The target was the ferredoxin subunit of a bacterial non-heme iron oxygenase.

Target sequence: MGEFVKVAKTSDIPAGTVKSFVVENEVIAIFNLNNNYYALKDQCSHMELPLSDGILEDDIIVCAYHGAEFDIKTGDVLCMPAVEPVESFEVKVEDEQIYVSID

Starting minibinder: SARRDIILANRDFVQWAYGLIENLDVSEARLEEARRRFDELMRALEDVRGDLEPGHFQALRDARRAGFEEFADEFRRVKRELENQ

Backbone model:
């Protein structure tokens, strides 16, 4: 189990949105879906542009740049033009604080 | 919002465009149609420039142009392969 690092408060990420954070030299997109929180590397696998610039539709993040789609819970790629998944990270919420494990 | 609309419209266009390649529907007329639709999307993006952060607008414009070139290259490659048979 990797070390959990405090990243944000739950209030920093409104429901239905995604925000970008720098955590231990990684850029992490954190998603709020109905007050459940998920974390992906903030880099689309197609052209390496930020997923946090995209649109969250239910549990799918739509890349702003080329419309690639990924599952926010797993990072699995869901459609072309992307063909590779995005790295996901474990998230823990305690006392309205969001923690992420980078390893 | 204007930003959401322009992102989702582009997603829909890209899925339609790559569908042409998947279905081997790779005529010159289809490529011309794809170009017209892409140009409309780029005009729509320009129309909402004021609603976007300047750096985000530039990144969107540049990435979409590069993405269309990538699509067109693949489209032409598949077209040539079909013509060789």

No binder here was made or tested; all structures and binding effects were computed.

The p.Ile7Leu mutant showed reduced predicted binding. In helix 1 of the binder, Ile7 had rested against target Ile55 and Ala64, whereas leucine gave no reliable model of the complex. The two are equally large and similarly hydrophobic, so side-chain shape probably mattered here.

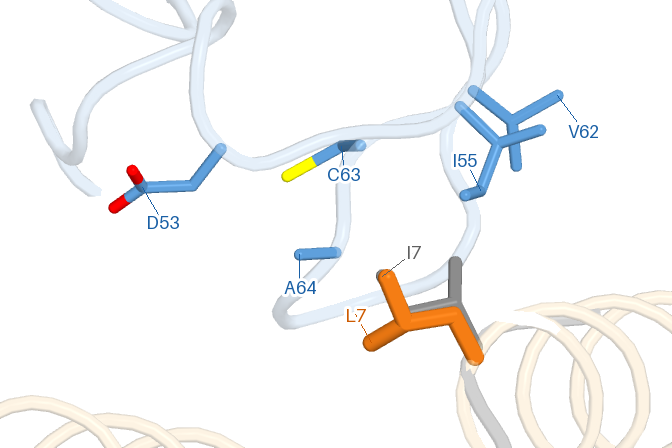
p.Ile7Leu near target Ile55 and Ala64, with the old side chain gray, the new one orange and target residues blue. The close-ups each come from a single predicted structure, whose polar contacts are dashed; the description keeps to bonds found in a majority of the models.

For the binder in complex with the target, p.Asn10Ser was predicted to be strongly affinity-reducing. Asn10, in helix 1, had hydrogen-bonded to the backbone of target Tyr65. Serine may have been too short to reach this loop, although the mutant could not be placed with confidence.

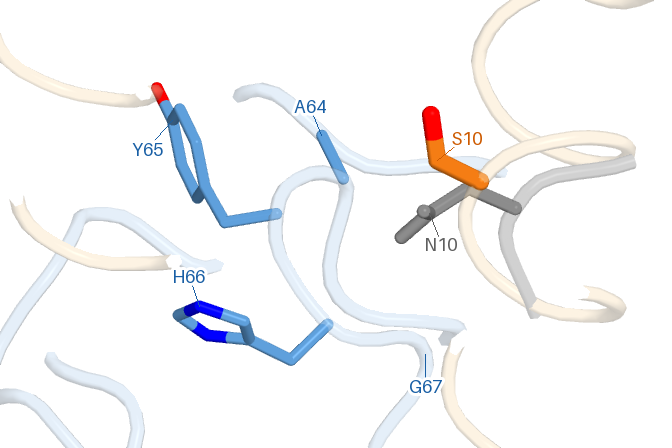
p.Asn10Ser near target Tyr65 and His66.

p.Asn10His + p.Leu60Met on the target: a predicted improvement. His10 traded the backbone hydrogen bond for packing against target His66. In helix 3, Leu60 had touched target Ala64 and Tyr65, while Met60 kept only Tyr65. A histidine ring and a flexible methionine may have suited this aromatic loop, but their effects were not separated. This mutant became the parent.

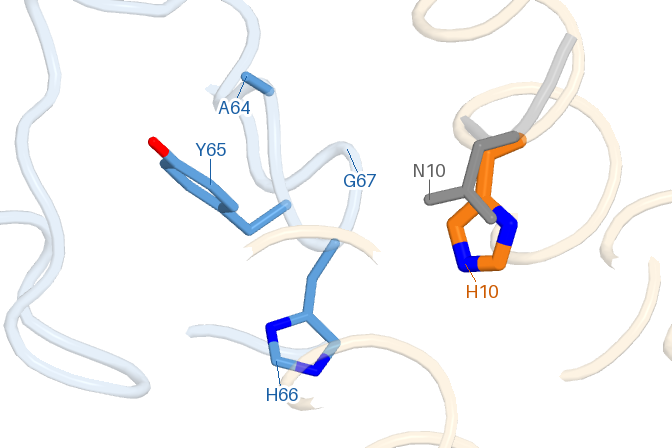
p.Asn10His near target Tyr65 and His66.

Incorporating p.Tyr18Trp + p.Met60Leu was expected to reduce affinity. Tyr18, in helix 1, had lain against target Met80 and Pro81; tryptophan retained only Met80. Leu60 regained target Ala64 alongside Tyr65, while binder His10 left target His66. Either replacement could have been responsible, and the parent was kept.

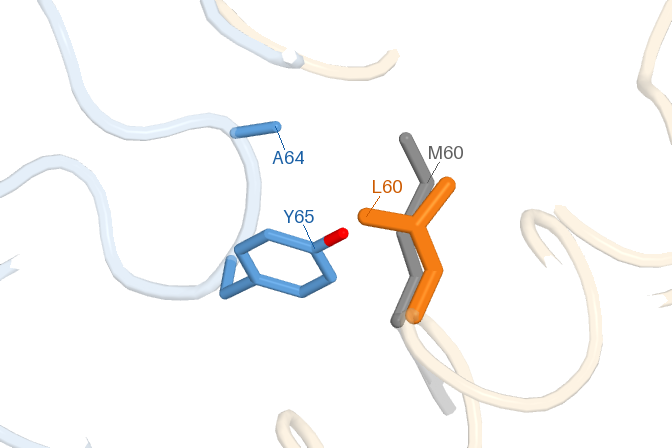
p.Met60Leu near target Ala64 and Tyr65.

As a result of p.Glu70Leu, predicted affinity was lost relative to the parent. Glu70, in helix 3, had hydrogen-bonded to target His46. Leucine cannot make that side-chain bond and found no lasting contact instead, which suggested a preference for a polar residue.

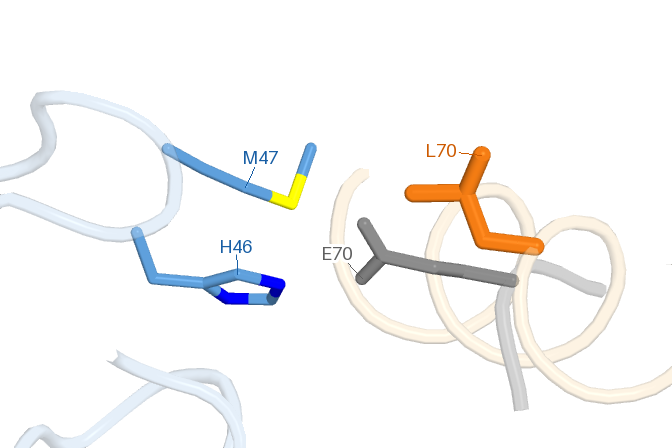
p.Glu70Leu near target His46 and Met47.

The p.Arg4Trp + p.Gly67Glu mutant showed much weaker predicted binding and no dependable binding pose. Arg4, in helix 1, had packed against target Ile55 and formed a salt bridge with Glu57, which tryptophan cannot do. Binder Gly67, in helix 3, had only grazed target Met47 and His66. Losing the positive charge or crowding that spot with glutamate could each have hurt.

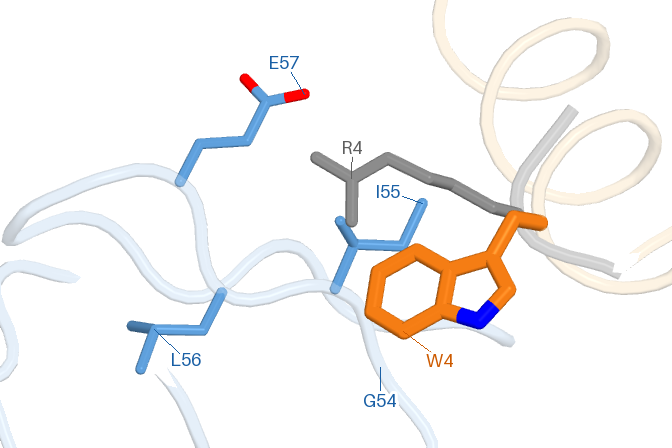
p.Arg4Trp near target Ile55 and Glu57.

In the modelled complex, p.Tyr18Trp + p.Leu24Gly was affinity-enhancing. Trp18 again kept target Met80 but not Pro81, and binder Val14 shifted from Pro81 to Met80. Loop position 24 of the binder had no steady target contact with either residue. Binder His10 and Ala63 lost, respectively, their packing and backbone hydrogen bond with target His66. These contacts did not explain the gain. Both replacements passed into the new parent.

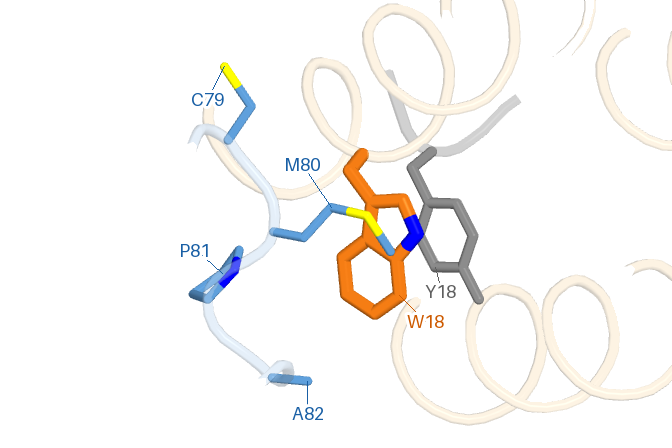
p.Tyr18Trp near target Met80 and Pro81.

p.Arg64Trp on the target: a computed improvement. Arg64, in helix 3, had hydrogen-bonded to the backbone of target Ala64 and Tyr65. Tryptophan kept the Ala64 bond and packed against Tyr65, probably benefiting from a side chain that offers both an NH donor and a broad aromatic face. Binder His10 returned to target His66, and Val14 moved from target Met80 back to Pro81. The replacement was carried forward.

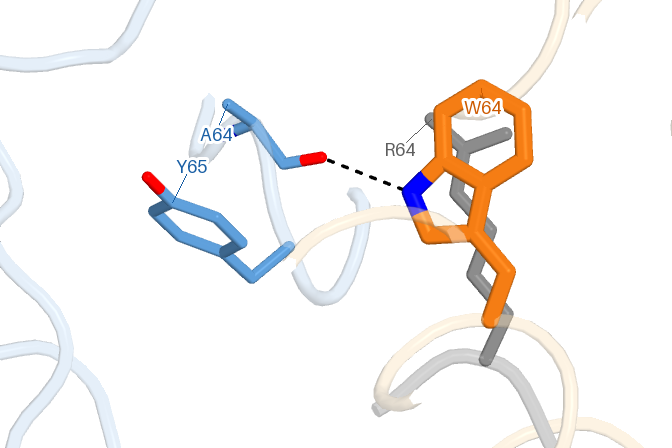
p.Arg64Trp near target Ala64 and Tyr65.

Incorporating p.Ile7Phe + p.Glu22Tyr was predicted to reduce affinity sharply. Phe7 touched target Ile55 and Ala64 as isoleucine had. Tyr22, in helix 1, packed against target Met80, which glutamate had only brushed, but binder Ala59 lost target Tyr65. The added bulk may have disturbed the seating of the helices, though the contacts hardly accounted for so large a drop.

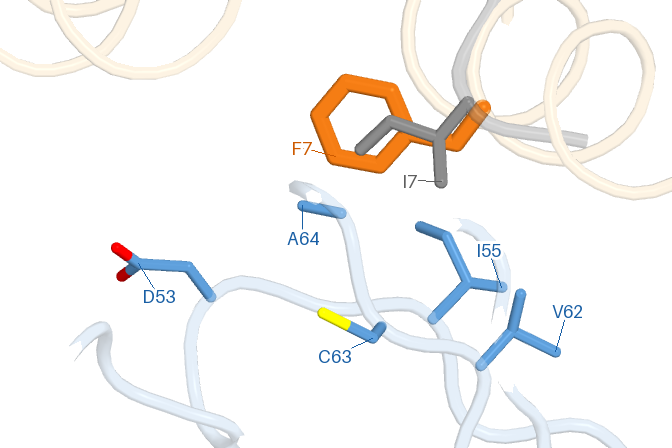
p.Ile7Phe near target Ile55 and Ala64.

As a result of p.Leu8Ala + p.Met60Phe, computed affinity fell. Leu8, in helix 1, had covered target strand residues Ile55, Glu57 and Val62, whereas alanine scarcely reached Ile55. Phe60 added target Ala64 to its Tyr65 contact. Uncovering the strand surface was a plausible cause, but phenylalanine may also have contributed.

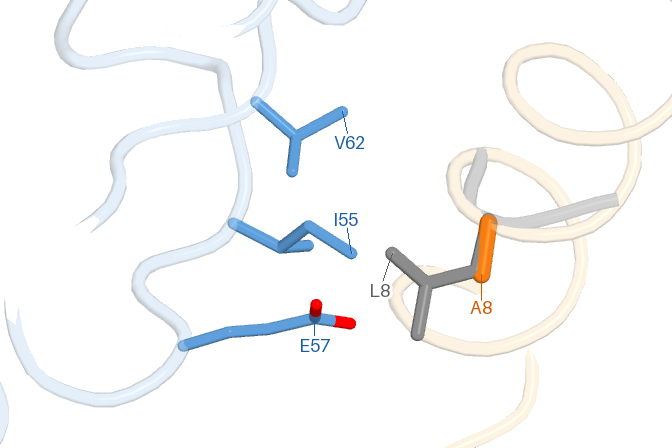
p.Leu8Ala near target Ile55, Glu57 and Val62.

The p.Trp64Val mutant showed reduced binding in the prediction. Valine lost the hydrogen bond to the target Ala64 backbone and made only glancing contact with Tyr65, while binder Val14 left target Pro81. Arginine and tryptophan both had reach and a donor, so hydrophobicity alone appeared insufficient.

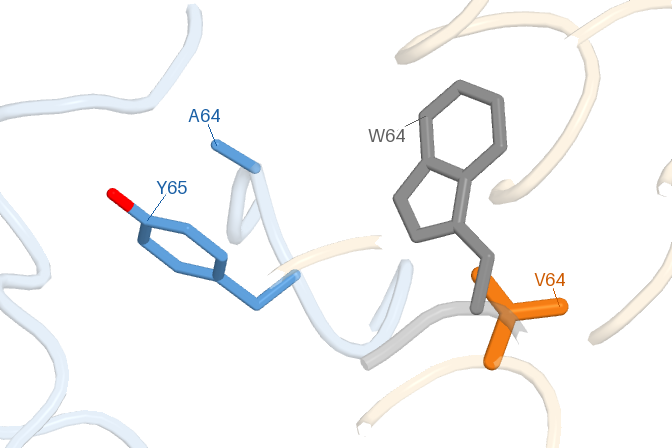
p.Trp64Val near target Ala64 and Tyr65.

For the modelled complex, p.Ile7Met + p.His10Tyr was a strongly affinity-reducing change. Met7 added target Gly54 to Ile55 and Ala64, and Tyr10 added target Gly67 to His66, but binder Leu8 lost target Val62. The longer side chains may have displaced helix 1 despite reaching more of the target.

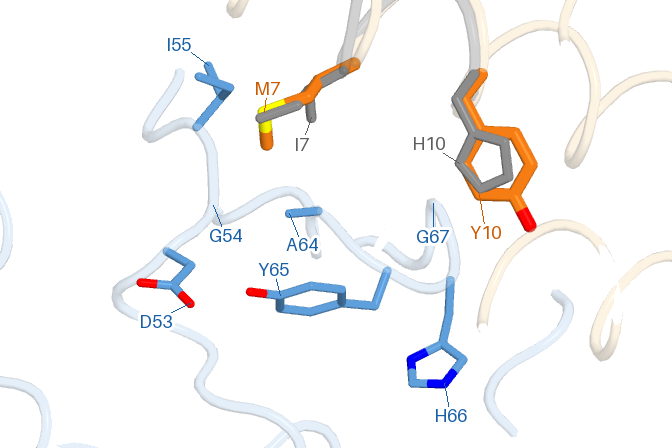
p.Ile7Met + p.His10Tyr near target Gly54, Ile55, Ala64, His66 and Gly67.

p.Ala59Thr + p.Ala63Ile on the target: a probable wash in predicted affinity. Both alanines, in helix 3, had packed against target Tyr65. Thr59 did likewise, and Ile63 extended to target Met47, Leu49 and His66 as well. There seemed to be room for larger residues, but no net benefit, and the parent stayed.

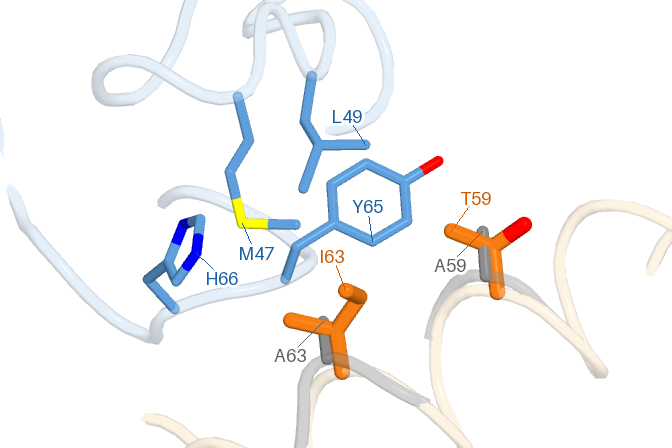
p.Ala59Thr + p.Ala63Ile near target Met47, Leu49, Tyr65 and His66.

Incorporating p.Ile7Trp + p.His56Arg was expected to lower affinity greatly. Trp7 kept target Ile55 and Ala64, added Gly54 and hydrogen-bonded to the Asp53 backbone, while binder Arg3 lost its own bond to that backbone. In helix 3, Arg56 formed a salt bridge with target Asp53, where histidine had merely packed. Binder Glu70 regained its bond to target His46, and Ala59 left target Tyr65. The new bonds may have come at the expense of overall fit.

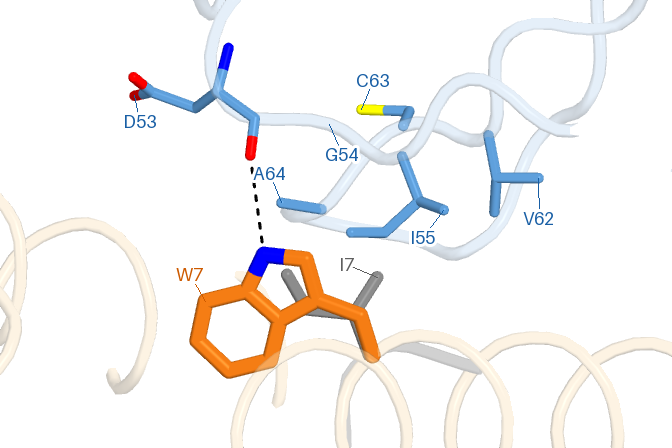
p.Ile7Trp near target Asp53, Gly54, Ile55 and Ala64.

As a result of p.Ile7Met + p.Leu8Tyr, much predicted affinity was lost. Met7 again spread to target Gly54. Tyr8 kept target Ile55 and Glu57 and hydrogen-bonded to the latter, but gave up Val62. Both Met7 mutants thus lost the contact between binder position 8 and target Val62, although neither isolated methionine as the cause.

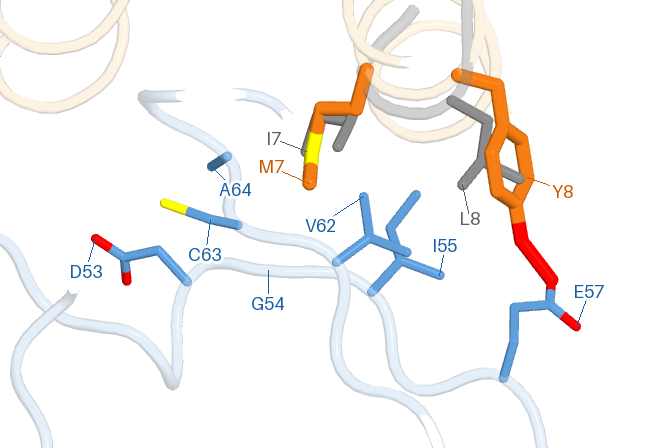
p.Ile7Met + p.Leu8Tyr near target Gly54, Ile55, Glu57 and Val62.

The p.Arg11Met mutant showed weaker modelled binding. Methionine preserved this helix 1 position's packing against target Val62, Gly67 and Glu69, but not arginine's salt bridges to Glu57 and Glu69. Binder Leu8 also lost target Glu57. The positive charge between these acidic residues therefore seemed to matter.

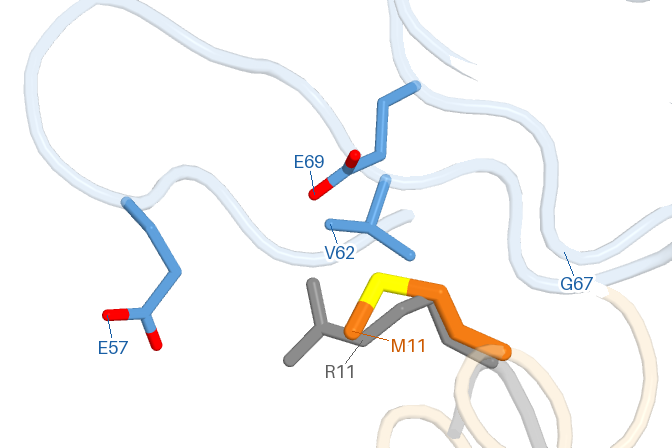
p.Arg11Met near target Glu57, Val62, Gly67 and Glu69.

The best design carried p.Asn10His + p.Tyr18Trp + p.Leu24Gly + p.Leu60Met + p.Arg64Trp. Its interface was modelled with confidence, and its predicted binding was far better than that of the starting design.

Final minibinder: SARRDIILAHRDFVQWAWGLIENGDVSEARLEEARRRFDELMRALEDVRGDLEPGHFQAMRDAWRAGFEEFADEFRRVKRELENQ

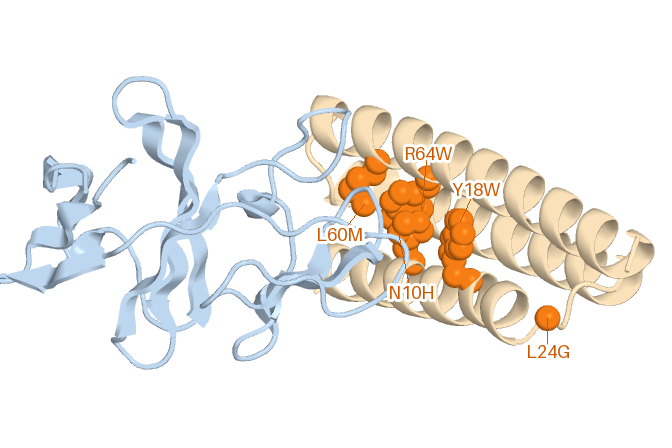
The final complex, with the target pale blue, the binder pale orange and side chains that differ from the start as orange spheres.

Overall, the predictions favored a binder whose helix 1 brought aliphatic residues and positive charge to the target strands: Ile7 against target Ile55 and Ala64, Leu8 against Ile55 and Val62, and Arg11 between Glu57 and Glu69. Binder Arg4 also paired with target Glu57, and Arg3 bonded to the Asp53 backbone. Further along, binder His10 met target His66, Gln15 bonded to Glu69, and Val14 and Trp18 covered the Met80–Pro81 loop, although these contributions were not isolated.

On helix 3, the predictions favored nonpolar packing around target Tyr65 from binder Ala59, Met60, Ala63 and Trp64, with a large, hydrogen-bond-donating side chain at position 64. They disfavored serine at binder position 10, valine at 64, leucine at 70 and removal of the charge at 11. Every mutant that replaced binder Ile7 fared worse, though only leucine was tried alone, and extra contacts from bulkier residues did not by themselves signal stronger predicted binding.